Engineer: A phenylalanine sits in a loop at this site, beside a histidine and an aspartate, with several strands nearby. It belongs to a DUF6265 domain-containing protein from Chryseolinea.

The target sequence is: MRNTWLLAVFLLITPRSTAQEVKDFQWLVGTWKILGKNTNKDSYEVWKSAGDNTLTGISYNVKNADTLVTEEIKLLRKGRSVYYTPDVAGPQGEVEFKITSYDANSFVAENPTHDFPKKIRYHRLIKQGEERLEATIEGGGKSIYYTFVRVK

The starting design, an 88-residue minibinder, is: MSDYRRLSDAIDRALSVTDDDDDDAIWDALKSLIRAIRALPSDDSPLRSLITRAVYAMRAFQYNGGEDAESLASALRSLRDFAERRRR

How do they meet?

Analyst: The binder's helix 2 lies along the target's N61 to T70, while helix 3 runs from that phenylalanine, F116, past V88 toward Y146 and K41. Structures and outcomes here are computed, not measured, with each effect inferred by comparing predicted interfaces. Every round mutates the template, meaning the best design so far.

Engineer: What does S49G do, in helix 3?

Analyst: It is predicted to be neutral, so the template stays. Glycine gives up the hydrogen bond to the target's H114, which suggests that bond matters little.

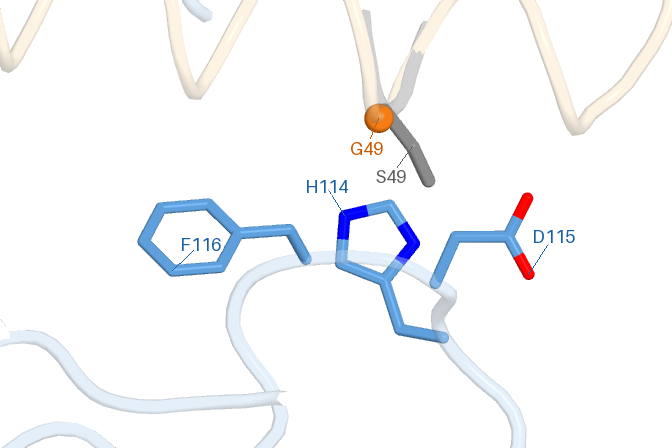
S49G near the target's H114, D115 and F116, with the old side chain gray, the new one orange and target residues blue. Each close-up shows one of several predicted models, with close polar atoms joined by dashes; some don't hold up in repeat predictions, and the text doesn't count them.

Engineer: And R38I in helix 2, with R59Y in helix 3?

Analyst: Predicted affinity decreases, and neither is kept. Isoleucine cannot make arginine's hydrogen bond to the target's V69 backbone. Tyrosine trades a bond to the target's S43 for bonds to N61 and T70. Either mutation could be responsible.

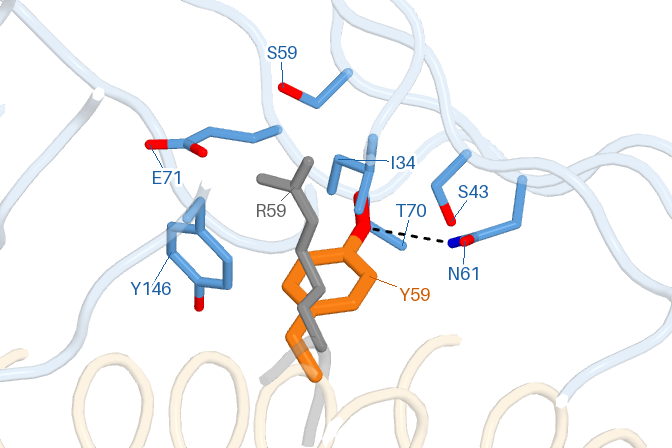
R59Y with the target's S43, N61, T70 and Y146.

Engineer: Suppose R38I comes with T52I instead?

Analyst: The modelled interaction gets weaker, so both are dropped. I52 adds packing against the target's P117, but the V69 bond disappears again. That makes R38I a suspect, though it is never tested alone.

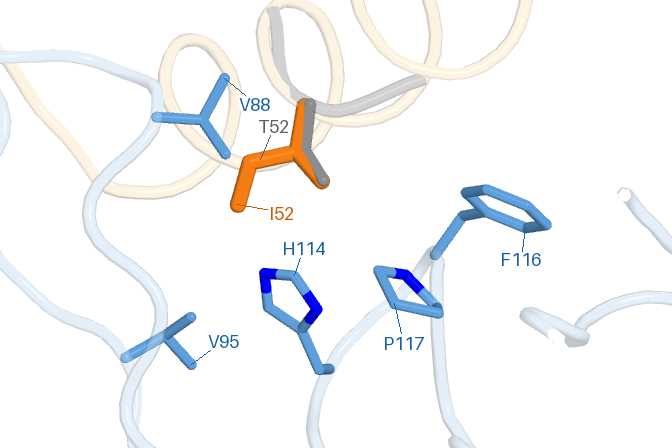
T52I with the target's V88, F116 and P117.

Engineer: What about D24M, in helix 2?

Analyst: It is predicted to be deleterious and is discarded. Methionine rests against the target's K63 but loses aspartate's salt bridge, so the charge probably matters.

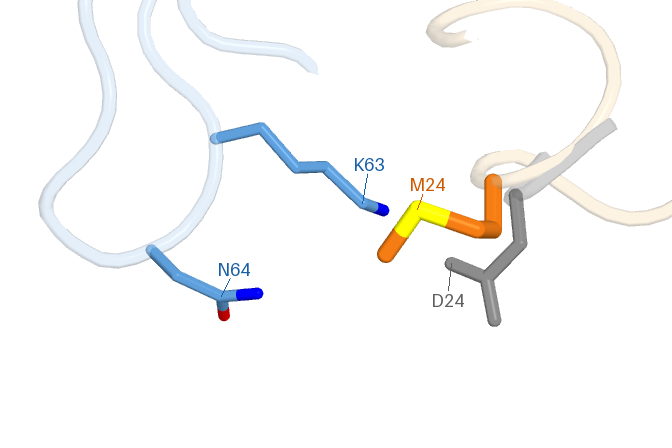
D24M beside the target's K63 and N64.

Engineer: How does Q62A fare, late in helix 3?

Analyst: Predicted affinity increases, and this becomes the template. Glutamine lies against the target's K41 and hydrogen-bonds to N61. Alanine bonds to K41 through its backbone, while the binder's Y63 now contacts N61. A smaller side chain may let this end settle.

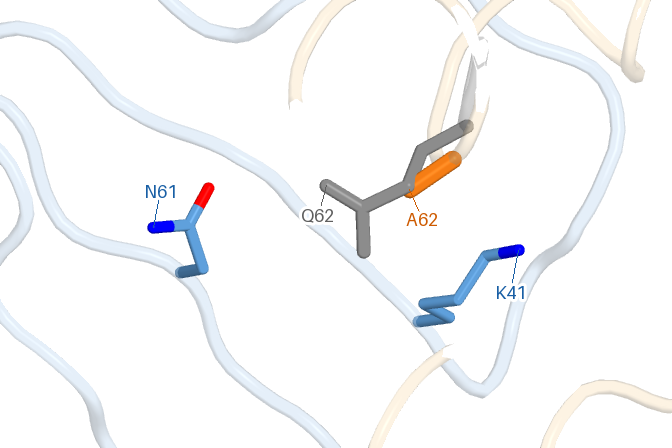
Q62A with the target's K41 and N61.

Engineer: And R53L, in the same helix?

Analyst: The modelled interaction gets stronger, so L53 joins the template. Both side chains press against the target's F116 and K142, but arginine puts a positive charge near that lysine. Leucine likely relieves the repulsion while preserving nonpolar contact.

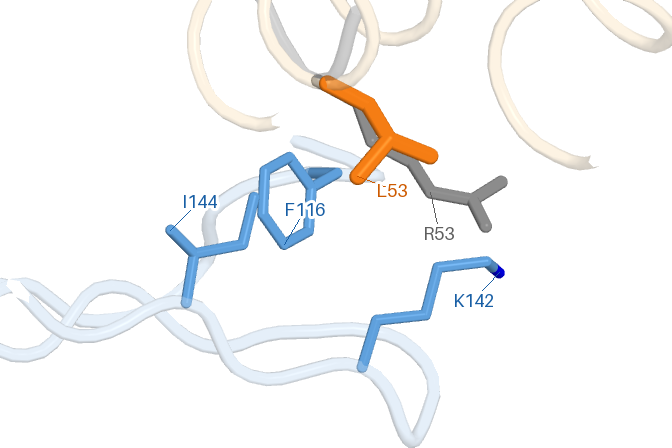
R53L with the target's F116, K142 and I144.

Engineer: What happens with D24Y and V55Y together?

Analyst: Predicted affinity decreases sharply, and the template stands. Y24 forfeits the salt bridge to the target's K63. Y55 gains hydrogen bonds to the target's T70 and E71, but the binder's R59 loses its bonds to S43 and N61. Tyrosine's bulk may disturb that neighbor, though the two mutations cannot be separated.

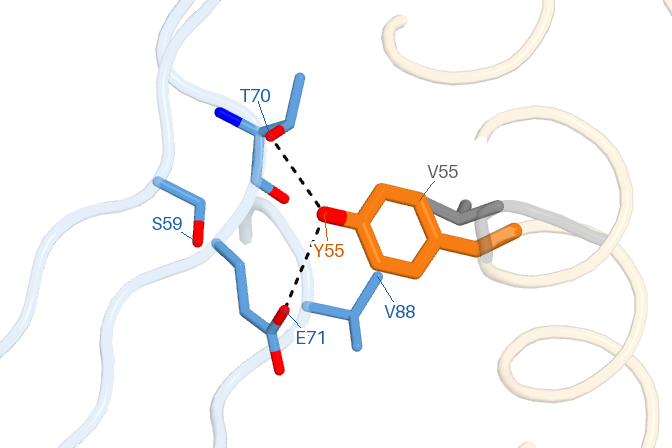
V55Y with the target's S59, T70, E71 and V88.

Engineer: And W27T with V55R?

Analyst: The pair is predicted to diminish binding greatly and is dropped. No reliable binding arrangement emerges, so new contacts cannot be read. Threonine removes a broad ring covering the target's N61 to K63 and D66 to L68, and arginine puts charge where valine meets V88. Either could be costly.

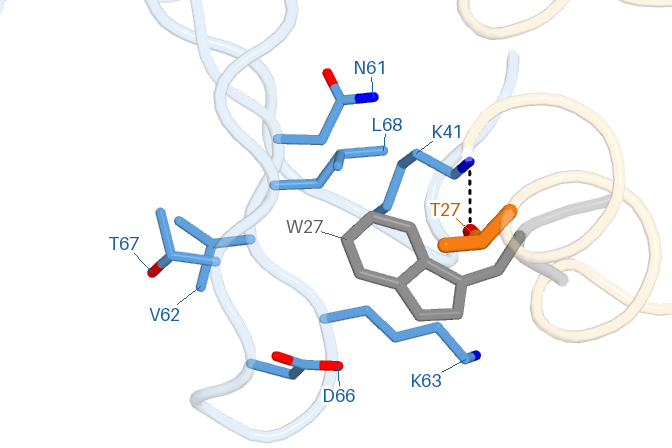
W27T with the target's N61 to K63 and D66 to L68.

Engineer: What does the reversion A62Q do?

Analyst: The modelled interaction gets weaker, so alanine stays. Glutamine regains its bond to the target's N61, while the binder's R59 loses its own and the backbone bond to K41 goes. Again, small seems to fit.

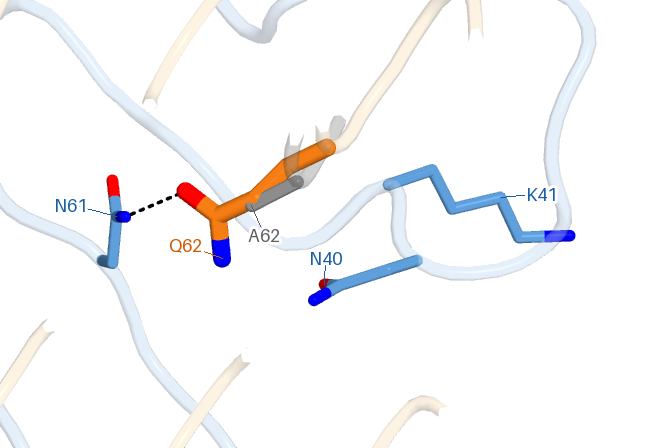
A62Q with the target's N40, K41 and N61.

Engineer: How about L53V?

Analyst: It is predicted to be deleterious, and leucine remains. Valine still touches the target's F116 and K142, so those contacts alone don't explain it. Its shorter reach or poorer helix propensity might.

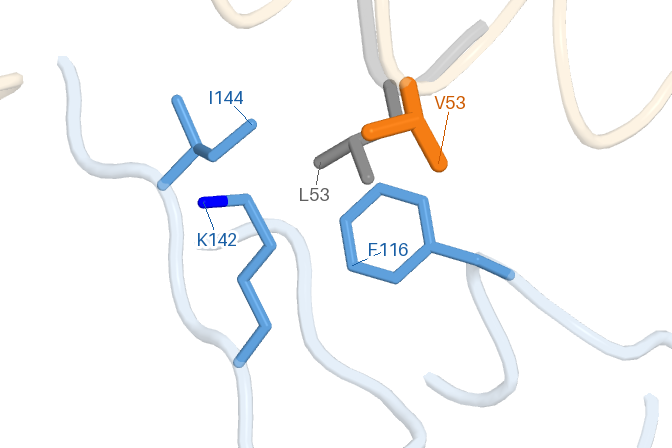
L53V with the target's F116, K142 and I144.

Engineer: And A60S, in helix 3?

Analyst: Predicted affinity holds about level, leaving the template unchanged. Both small residues only graze the target's I144 and Y146. A new bond from the binder's N64 to the target's T147 backbone brings no evident gain.

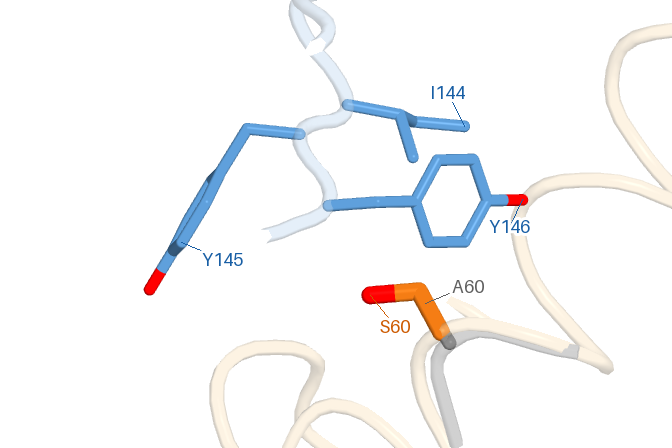
A60S near the target's I144, Y145 and Y146.

Engineer: What does S49K do?

Analyst: It is predicted to diminish binding and is set aside. In this template, serine hydrogen-bonds to the target's H114 and F116 backbone and nestles against D115 and F116. Lysine hardly reaches them. Given glycine's earlier tolerance, smallness may matter more than the bonds.

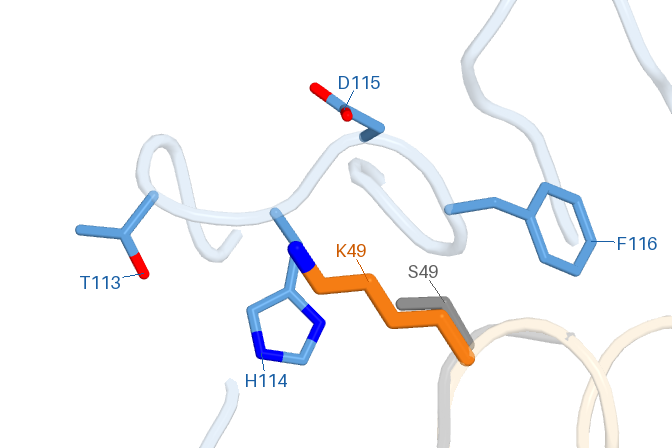
S49K near the target's T113 to F116.

Engineer: And I34Q, in the binder's helix 2?

Analyst: Predicted affinity decreases, so isoleucine stays. Glutamine keeps contact with the target's L68 and T70 but loses A89. A polar amide probably suits this largely nonpolar patch less well.

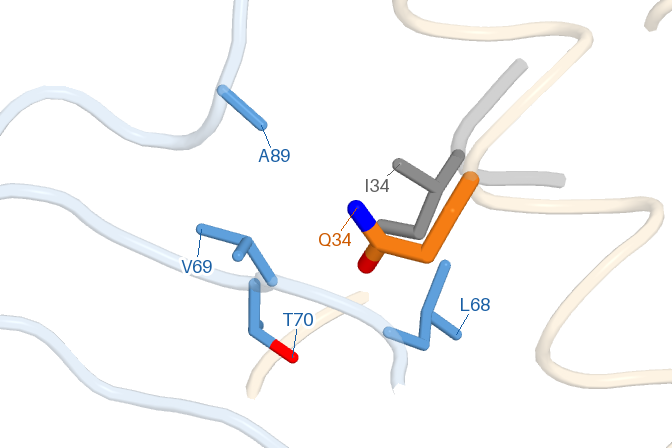
I34Q with the target's L68, T70 and A89.

Engineer: What about R48K, in helix 3?

Analyst: The modelled interaction gets weaker, and arginine is retained. Lysine preserves the charge and the contact with the target's G93 but misses V95, suggesting that arginine's reach and flat tip count.

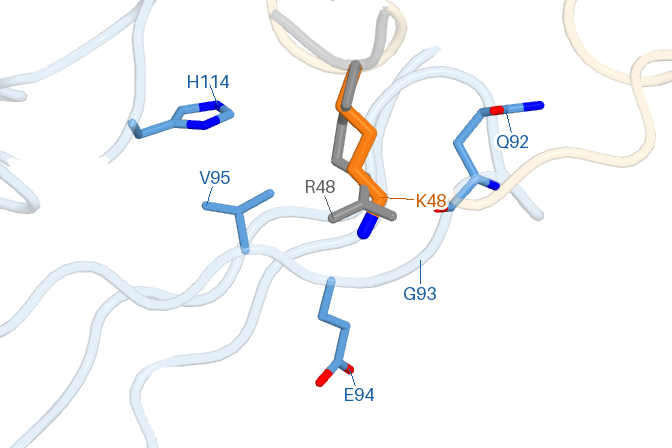
R48K with the target's G93, V95 and H114.

Engineer: How does I51D fare, a turn along?

Analyst: It is predicted to be strongly deleterious and is discarded. Isoleucine only brushes the target's V88, whereas aspartate contacts V88, G90 and P91 and hydrogen-bonds to Q92. However, the binder shifts, and its I34 and I37 leave the target's A89. Burying a charge there may cost more than the bond repays.

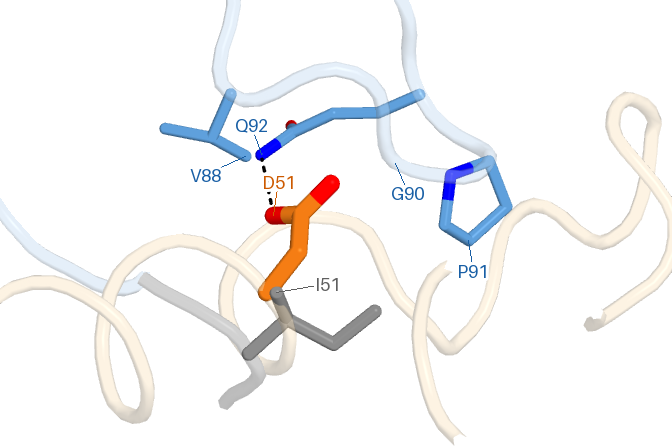
I51D with the target's V88, G90, P91 and Q92.

Engineer: And D23E with S49R?

Analyst: Predicted affinity decreases steeply, so neither is kept. E23 still bonds to the target's N38 but loses the K41 salt bridge. R49 forms one with the target's D115, giving up serine's close fit at H114 and F116. Both may contribute.

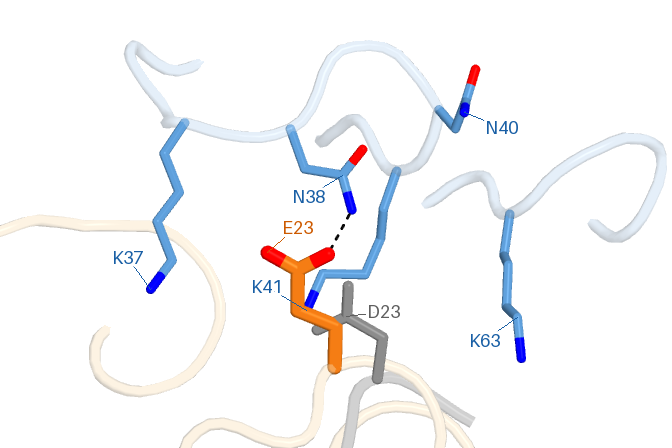
D23E with the target's N38, N40 and K41.

Engineer: What does I37W do, in helix 2?

Analyst: The modelled interaction gets weaker, and the template stands. Tryptophan keeps isoleucine's contact with the target's A89 and adds Q92, so the contacts leave the decline unexplained.

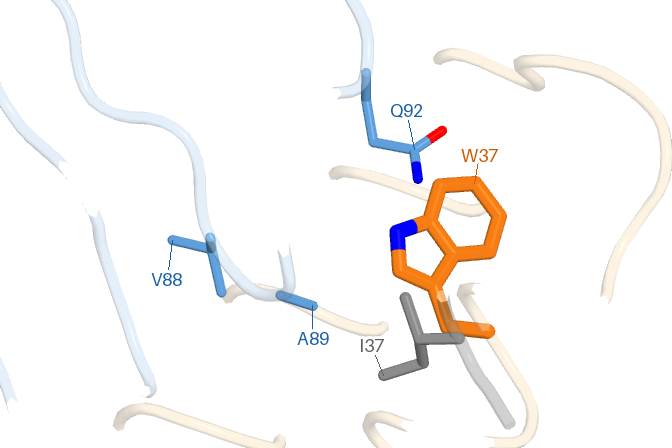
I37W with the target's V88, A89 and Q92.

Engineer: And A57R with Y63F, both in helix 3?

Analyst: Together they are predicted to boost binding, and both enter the template. Arginine lies against the target's I144, which alanine scarcely reaches. Phenylalanine keeps tyrosine's contacts with the target's I34, K41 to S43 and N61, and gains a backbone bond to K37. The hydroxyl looks dispensable, but neither mutation can take sole credit.

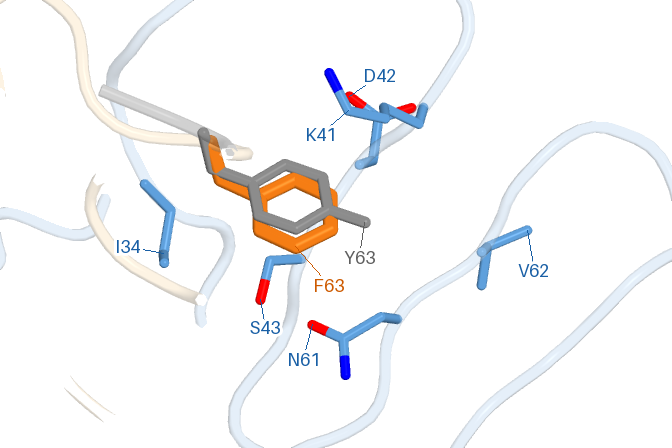
Y63F with the target's I34, K41, D42, S43 and N61.

Engineer: What about T52S?

Analyst: It is predicted to be neutral, so threonine stays. Serine loosens the contact with the target's F116, while the binder's Y56 picks up P117, perhaps compensating.

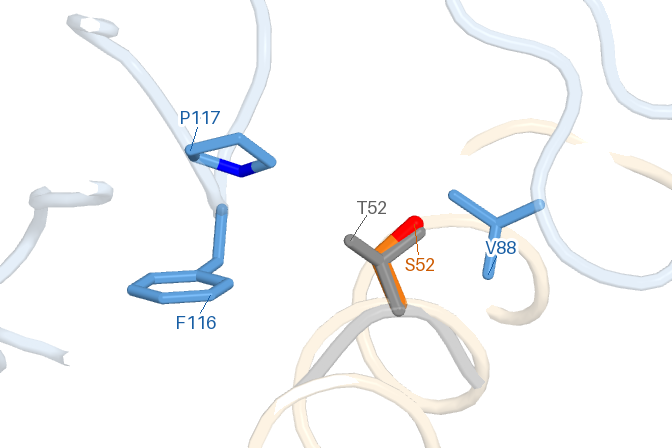
T52S near the target's V88, F116 and P117.

Engineer: Which design comes out best overall?

Analyst: The one carrying R53L, A57R, Q62A and Y63F. Its predicted affinity is far above the starting design's, and its interface is modelled with confidence.

Its sequence is: MSDYRRLSDAIDRALSVTDDDDDDAIWDALKSLIRAIRALPSDDSPLRSLITLAVYRMRAFAFNGGEDAESLASALRSLRDFAERRRR

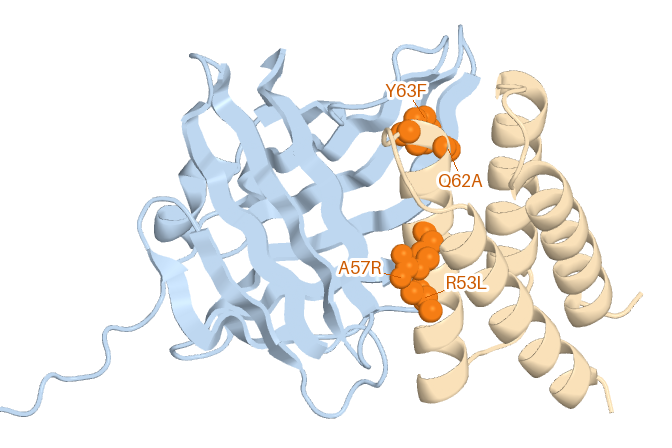
The final complex, with the target pale blue, the binder pale orange and side chains that differ from the start as orange spheres.

Engineer: So what does this target want from a binder?

Analyst: On helix 2, the predictions favor aspartates at 23 and 24 facing the target's K41 and K63, a broad ring at 27, and nonpolar I34 over the target's L68 and A89. The evidence for 23 and 27 comes only from paired mutations, as does that for arginines at 38 and 59, which hydrogen-bond to the target's strands.

On helix 3, they favor arginine at 48 reaching the target's V95, a small residue at 49, leucine at 53 against F116 and K142, alanine at 62, and R57 together with F63. The binder's Y56 bonds to the target's E71 and Y146, though no round tests it.

They disfavor positive charge beside the target's K142, long basic side chains at binder position 49, aspartate at 51 and tryptophan at 37. Extra contacts alone do not reliably increase predicted affinity, especially when they displace existing ones.